# A minibinder against a Spiroplasma sugar-phosphate isomerase

A helix-borne methionine sits among the hydrophobic side chains of this site, with two lysines nearby. It belongs to the target, an RpiB/LacA/LacB family sugar-phosphate isomerase from an unclassified Spiroplasma. Every structure and binding effect described here is predicted by computation, not measured.

Target sequence: MKIAIGALNVSKEYYEELVKFIEKELKLTVSSKFVDENIVKVNKKINSLLENKFVDLAVMIEPFGIASFMIGSKNKNVICAPACDELTAKMTKRHNNSNLLIIASAITGLEMAKQISKNFLTTPYDGGRHQVRVDMLKSLLEGE

Starting binder sequence: GDDFFDAFNDLFDSDDFDDGFADFFKFLEDQSPEARRVASPLEKLLKKMNPKQAKLMLKTLKLAFEEMKEYGYSLKEILQIMEIAMTYLNKAFR

Predicted complex (target, then binder):
């Protein structure tokens, strides 16, 4: 399993601790790491890796999560999971087959982010087909 | 449109967080039903932040709006996507 992790630069210290947890405690390989001042640039890199299947899962770390959700939503094969607690992350992965986790570092404490990341990265997909974020966005974009 | 981005710039450049906020949200509520639906949740979220965090949030939203506009989305569509994003994040704040 290949993982990408990206972060907005203001969240760099939070990002570094989370990467350390993922690599050292979860013993997972982070194959792609990006930190940038520009929220659009880092999200485009992460979304491209998912879209082209160079990574299986990704985590995007930024203070609030909204911008990353919006940018990711325009990509057909990027299924965003904005999550702020352990249960939400687990249920999102299992039902939506999400491949991008968005962590709001200004809102979610680091210890909670570790649990959210663990559940997202290690919980198998349940087979539920709730691409609710994608289907809702497609419906709204069609004006219906 | 351009008035919407001008409102972001005015708020981003403001030294007085509270004064800029009221004008920005009044403008936002007057733009459309889509804007009205995001205005109150966004204002509530920003009021929980210090001015530095609030300006950072607004800057990231502006950049996201610009990217989606460049991709061909209308303001109506961008606001609908933002409403969805905020709905998911509001569940997480509880």
């Amino acid at each position: 399993m290949k993982i990408a992790i990206g972060a907005l630069n203001v969240s760099k210290e939070y990002y570094e601790e989370l990467v350390k947890f993922i690599e050292k405690e979860l013993k997972l390989t982070v194959s792609s790491k990006f930190v940038d001042e520009n929220i659009v640039k880092v999200n485009k890199k992460i979304n491209s890796l998912l879209e082209n299947k160079f990574v299986d899962l990704a985590v995007m770390i930024e203070p609030f999560g909204i911008a990353s959700f919006m940018i990711g939503s325009k990509n057909k094969n990027v299924i965003c999971a904005p999550a702020c607690d352990e249960l939400t992350a687990k249920m999102t992965k299992r039902h939506n087959n999400s491949n991008l986790l968005i962590i709001a570092s200004a809102i979610t404490g680091l210890e909670m982010a570790k649990q959210i990341s663990k559940n997202f990265l290690t919980t198998p997909y349940d087979g539920g087909r709730h691409q609710v974020r994608v289907d809702m966005l497609k419906s709204l974009l069609e004006g219906e | 449109g351009d008035d919407f981005f001008d409102a972001f710039n005015d708020l981003f450049d403001s030294d007085d967080f509270d004064d800029g906020f009221a004008d920005f949200f009044k403008f936002l509520e007057d733009q459309s039903p889509e804007a009205r639906r995001v205005a109150s949740p966004l204002e509530k979220l920003l009021k929980k932040m210090n001015p530095k965090q609030a300006k950072l949030m607004l800057k990231t939203l502006k950049l996201a709006f610009e990217e989606m506009k460049e991709y061909g989305y209308s303001l109506k569509e961008i606001l609908q996507i933002m409403e969805i994003a905020m709905t998911y994040l509001n569940k997480a704040f509880r």

The 94-residue binder meets the target mainly through its helices 4 and 5. Each round makes swaps in the baseline, the best design so far. Residues are the binder's unless marked as the target's.

## Helix 4 and its partners in helix 5

In round 1, the predicted effect of E67->Q with E77->L on binding is strongly negative. E67 forms salt bridges with target K44 and K74, whereas E77 has no stable contact. The variant cannot be placed reliably, perhaps because neutral glutamine cannot pair with the lysines by charge.

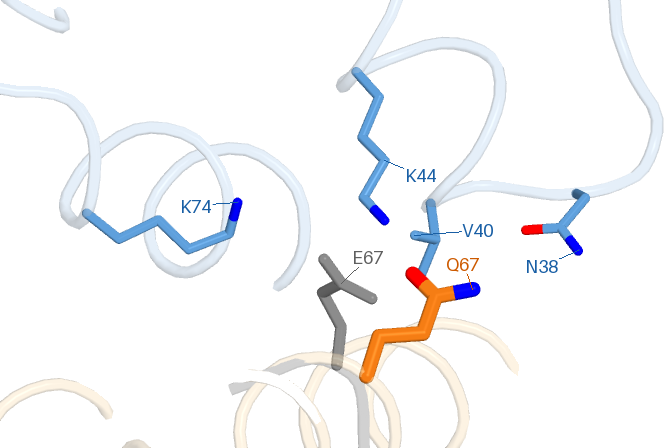
E67->Q overlaid on the baseline pose near target V40, K44 and K74, with the old side chain gray, the new one orange and target residues blue. The close-ups each come from a single predicted structure, whose polar contacts are dashed; the text goes by what most predictions agree on, which may be fewer bonds.

With L61->D and L63->A in round 2, predicted binding goes up. D61 keeps the contact with target I66, while the small A63 largely withdraws from target I39. In helix 5, I81 gains target S73 and L89 gains target F64, suggesting a subtle reseating. Both swaps enter the baseline.

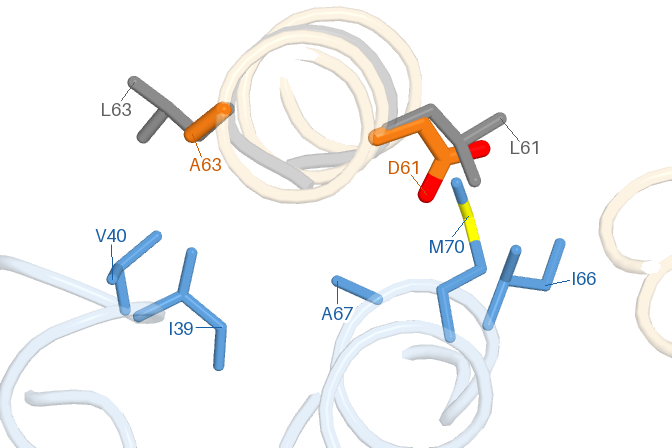
L61->D and L63->A beside target I39, V40 and I66.

Under round 3's T60->Q and M86->L, modelled binding is worse. Position 60 still meets target I39, position 86 still meets target I66, and Y73 adds a hydrogen bond to the backbone of target K74. These contacts do not explain the decline.

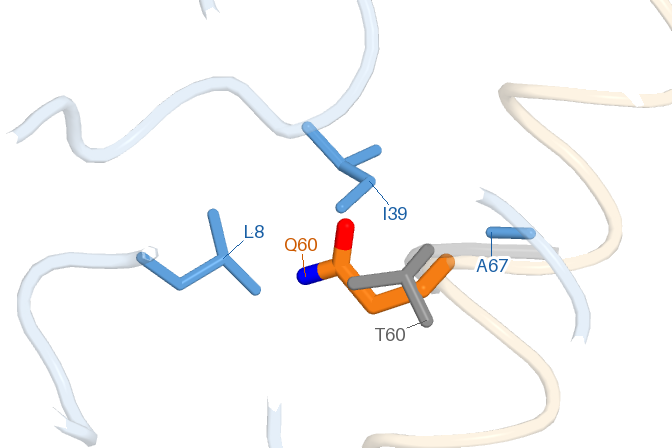
T60->Q with target L8, I39 and A67.

## Around target F69 and M70

The computed effect of I81->T with I84->L in round 4 is negative. I81 spans target F69, M70 and S73, but the smaller, polar threonine retains only M70. L84 stays against target F69, joined by Y88. Reduced hydrophobic cover at position 81 is a plausible cause.

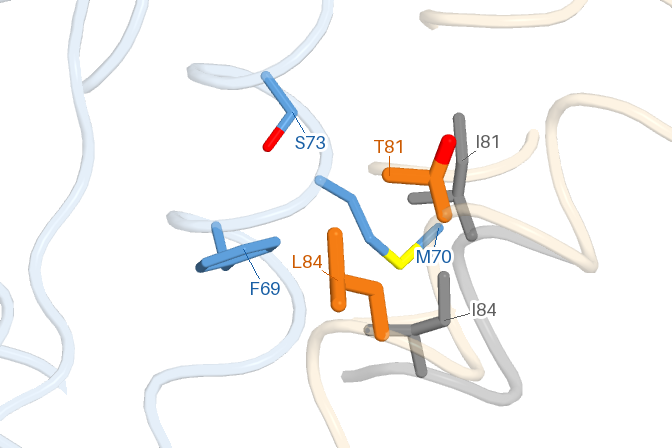
I81->T and I84->L with target F69, M70 and S73.

When round 5 combines L56->K, F65->M, Y73->H and I81->V, predicted binding falls steeply. The original residues contact target P63, M70 (faintly), K74 and the F69/M70/S73 patch, respectively. No dependable bound structure emerges, and the loss cannot be assigned to any one swap.

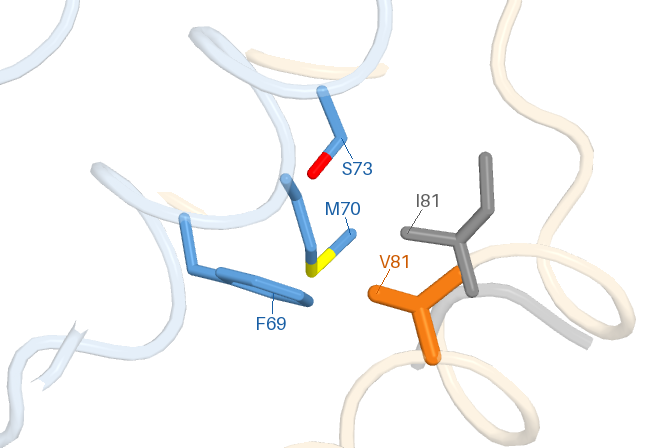
I81->V with target F69, M70 and S73.

Under A64->I and I78->L in round 6, expected binding is much worse. A64 nestles against target A67, M70 and I71, while I78 only grazes M70. The variant's placement is uncertain; a branched side chain may be too bulky for the space alanine occupies.

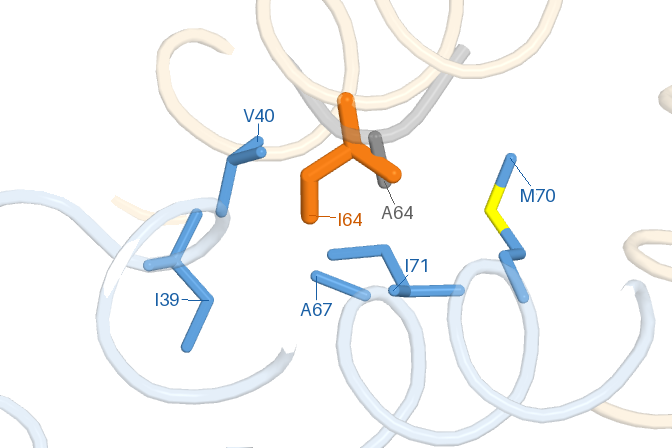
A64->I overlaid on the baseline pose among target A67, M70 and I71.

In round 7, the predicted effect of D6->E, M68->L, Y71->E and I81->L is positive. Both leucines contact target M70 and K74, whose long aliphatic stem can accept hydrophobic neighbors. E71 leaves that lysine and brushes target K44, while position 6, in helix 1, makes no lasting contact.

Y73 gains a hydrogen bond to the backbone of target K74, and E67 loses its salt bridge to that residue. Leucine packing may account for the gain, though no swap is isolated. All four are carried forward.

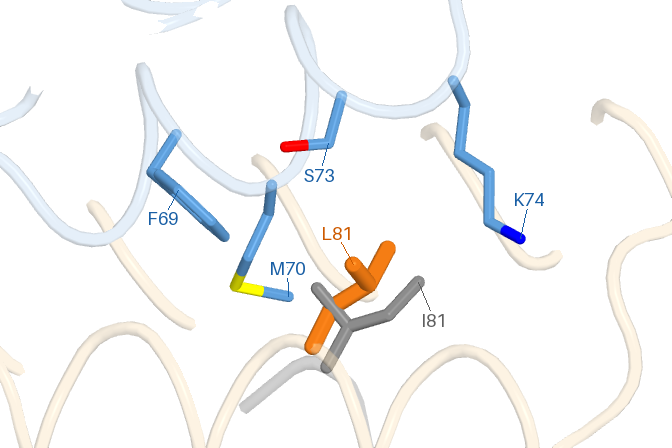
I81->L with target F69, M70, S73 and K74.

## The lysine edge and the face of helix 4

With E67->D and E71->W in round 8, computed binding goes down. D67 bridges to both target lysines, K44 and K74, and W71 lies against K74. However, Y73 loses its hydrogen bond and L81 leaves target M70. The extra salt bridge apparently does not compensate.

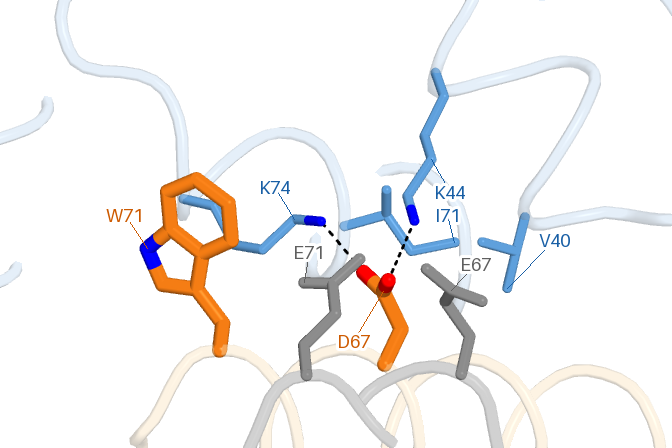
E67->D and E71->W with target V40, K44 and K74.

Under round 9's A64->V and E77->D, predicted binding is far worse. Valine keeps alanine's neighbors, target A67, M70 and I71. The shorter D77 loses the salt bridge that E77 makes with target K74 in this baseline, and Y73's hydrogen bond disappears. Together with round 6, this suggests crowding at position 64, although both rounds include another swap.

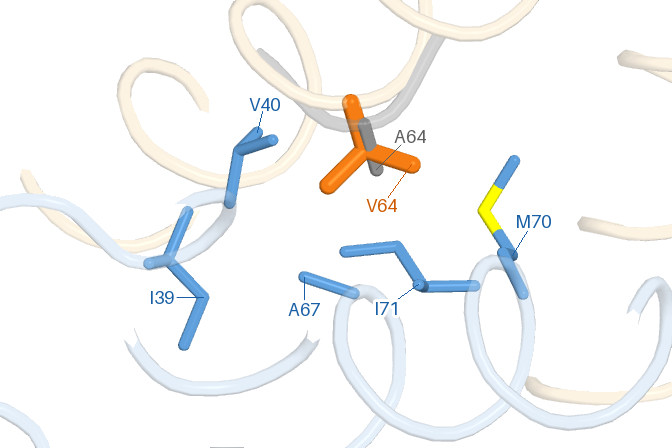
A64->V among target A67, M70 and I71.

## Target loops and the helices beside them

The modelled effect of Q53->K with Y88->H in round 10 is strongly negative. K53 keeps little of glutamine's contact with target F64, while H88 remains on target P82. Elsewhere, A64 loses target M70, L89 loses target I107 and Y73's hydrogen bond breaks, suggesting a disturbance across the interface.

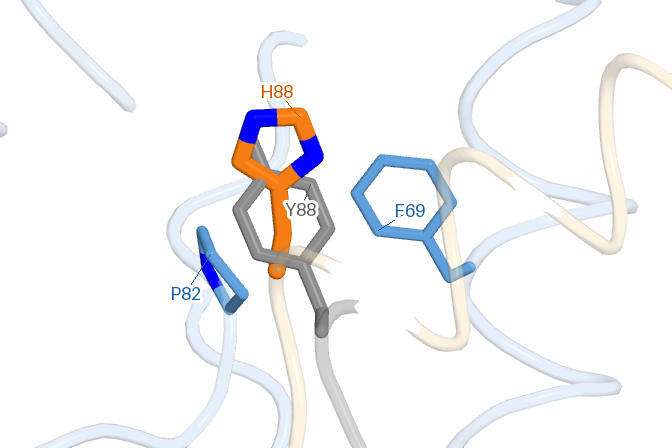
Y88->H with target F69 and P82.

With T60->I and E77->R in round 11, predicted binding stays roughly put. Isoleucine extends the contact from target I39 to L8 and P63, and D61 hydrogen-bonds to the backbone of target A67. Arginine gives up the salt bridge with target K74 and only skims S73. Gains and losses may cancel, and the baseline stands.

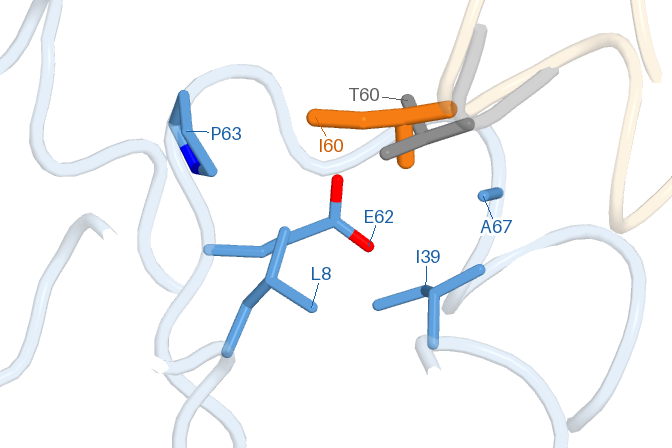
T60->I with target L8, I39 and P63.

Under M82->Y and Y88->H in round 12, computed binding is better. The broad tyrosine ring covers target I66 as well as M70, and H88 touches target F69 as well as P82. F65 gains target M70, while M86 recedes from target I66. Both swaps join the baseline. Histidine is evidently acceptable here, which casts suspicion on K53 in round 10.

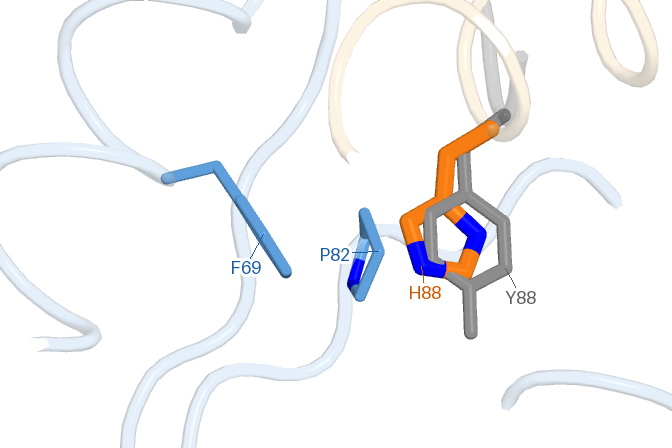
Y88->H beside target F69 and P82.

Round 13 applies T60->Q and M86->L to this baseline, and the predicted effect is negative. Q60 reaches target L8 in addition to I39, and L86 firms up the contact with target I66. As in round 3, the contacts offer no clear reason, though a polar amide may suit these hydrophobic neighbors poorly.

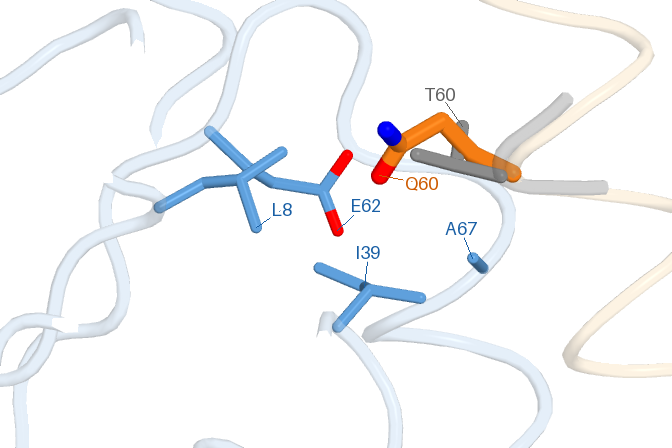
T60->Q beside target L8 and I39.

With L68->A and A92->L in round 14, expected binding hardly moves. A68 loses target M70 but keeps K74, and E67 regains its salt bridge to that lysine. L92 extends from target C84 to A83 and I107, possibly offsetting the lost packing. Neither swap is kept.

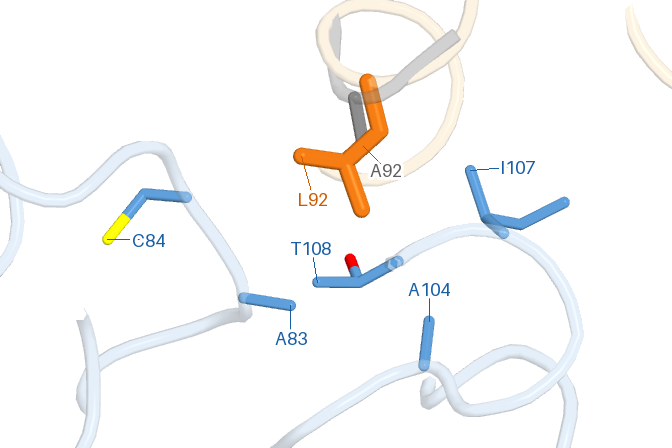
A92->L with target A83, C84 and I107.

Under round 15's M49->A and Q53->E, modelled binding is worse. Shortening the loop methionine removes its contact with target F64, and L56 also leaves that ring, although E53 stays on it. Thinner cover of the phenylalanine, or a charge beside it, may be responsible.

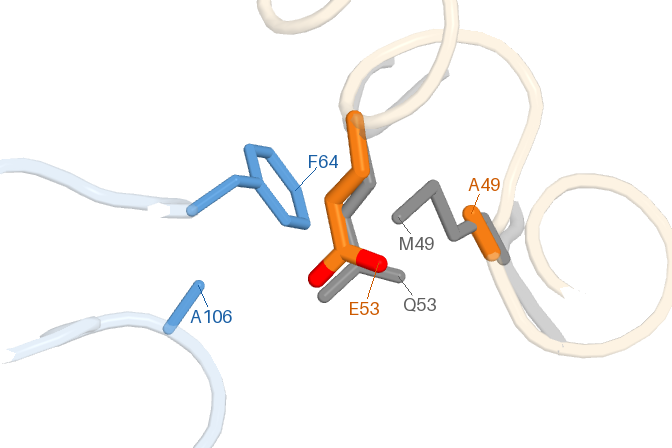
M49->A and Q53->E with target F64 and A106.

## Helix 5 and the preceding loop

In round 16, the predicted effect of Y73->N with A85->R is negative. N73 hydrogen-bonds to target K74. R85 retains target I66 and F69 and adds hydrogen bonds to the backbone of target F64 and G65. H88, however, loses target F69 and P82, possibly displaced by the long arginine.

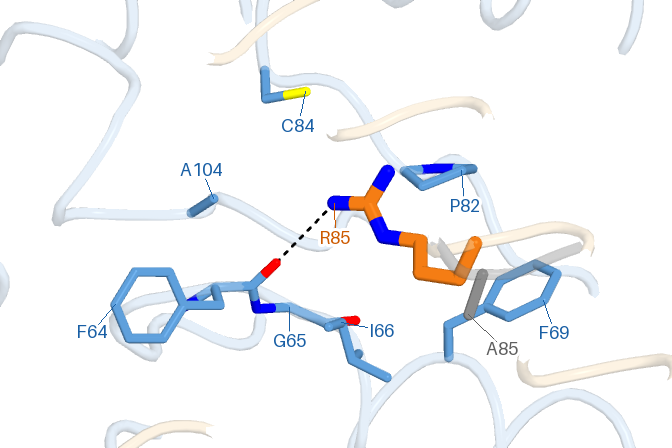
A85->R with target F64, G65, I66 and F69.

With Y82->W and F93->M in round 17, computed binding is about the same. Tryptophan keeps target M70 but loses I66, and methionine replaces phenylalanine against target I107. Both positions seem to tolerate another large hydrophobic side chain. The baseline is unchanged.

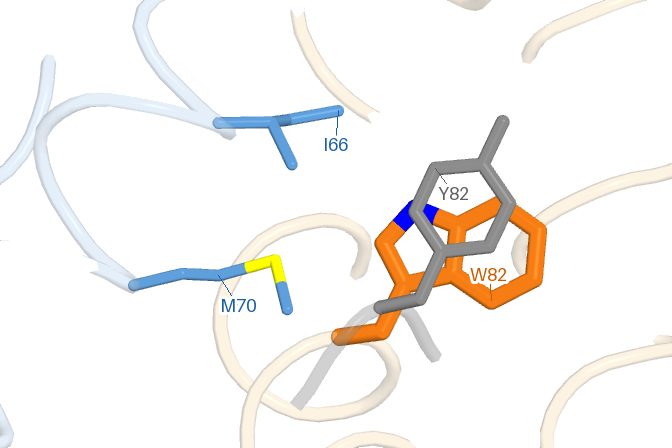
Y82->W with target I66 and M70.

## The whole interface

The best design is that of round 12, carrying D6->E, L61->D, L63->A, M68->L, Y71->E, I81->L, M82->Y and Y88->H. It is predicted to bind far better than the start, with a confidently modelled interface.

Final binder sequence: GDDFFEAFNDLFDSDDFDDGFADFFKFLEDQSPEARRVASPLEKLLKKMNPKQAKLMLKTDKAAFEELKEEGYSLKEILQLYEIAMTHLNKAFR

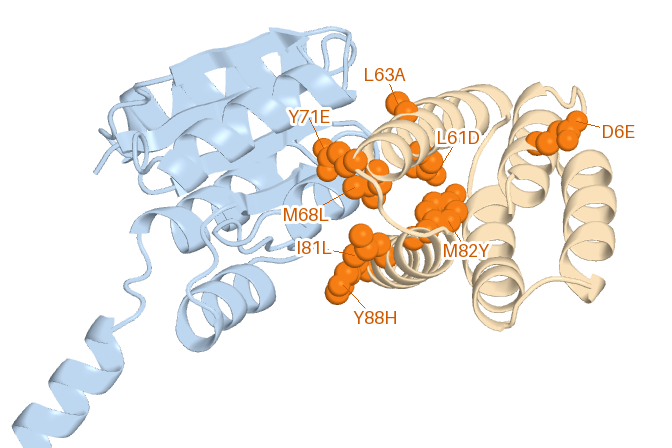
The final complex, with the target pale blue, the binder pale orange and side chains that differ from the start shown as orange spheres.

The predictions favor close hydrophobic cover of target I66, F69 and M70, although combined swaps leave individual contributions uncertain. The preferred arrangement has leucines at binder positions 68 and 81, an aromatic ring at 82, histidine at 88 and small alanines at 64 and 85. Around this core, M49, Q53, L56 and M57 cover target F64, while L89 and a large hydrophobic residue at 93 meet target I107. At the charged edge, the models favor E67 paired with target K44 and Y73 against target K74.

The predictions argue against branching at 64, smaller side chains at 81, arginine at 85, charge at 53, replacing E67, and combining Q60 with L86. Added salt bridges or hydrogen bonds are not expected to help when they come at the expense of hydrophobic packing.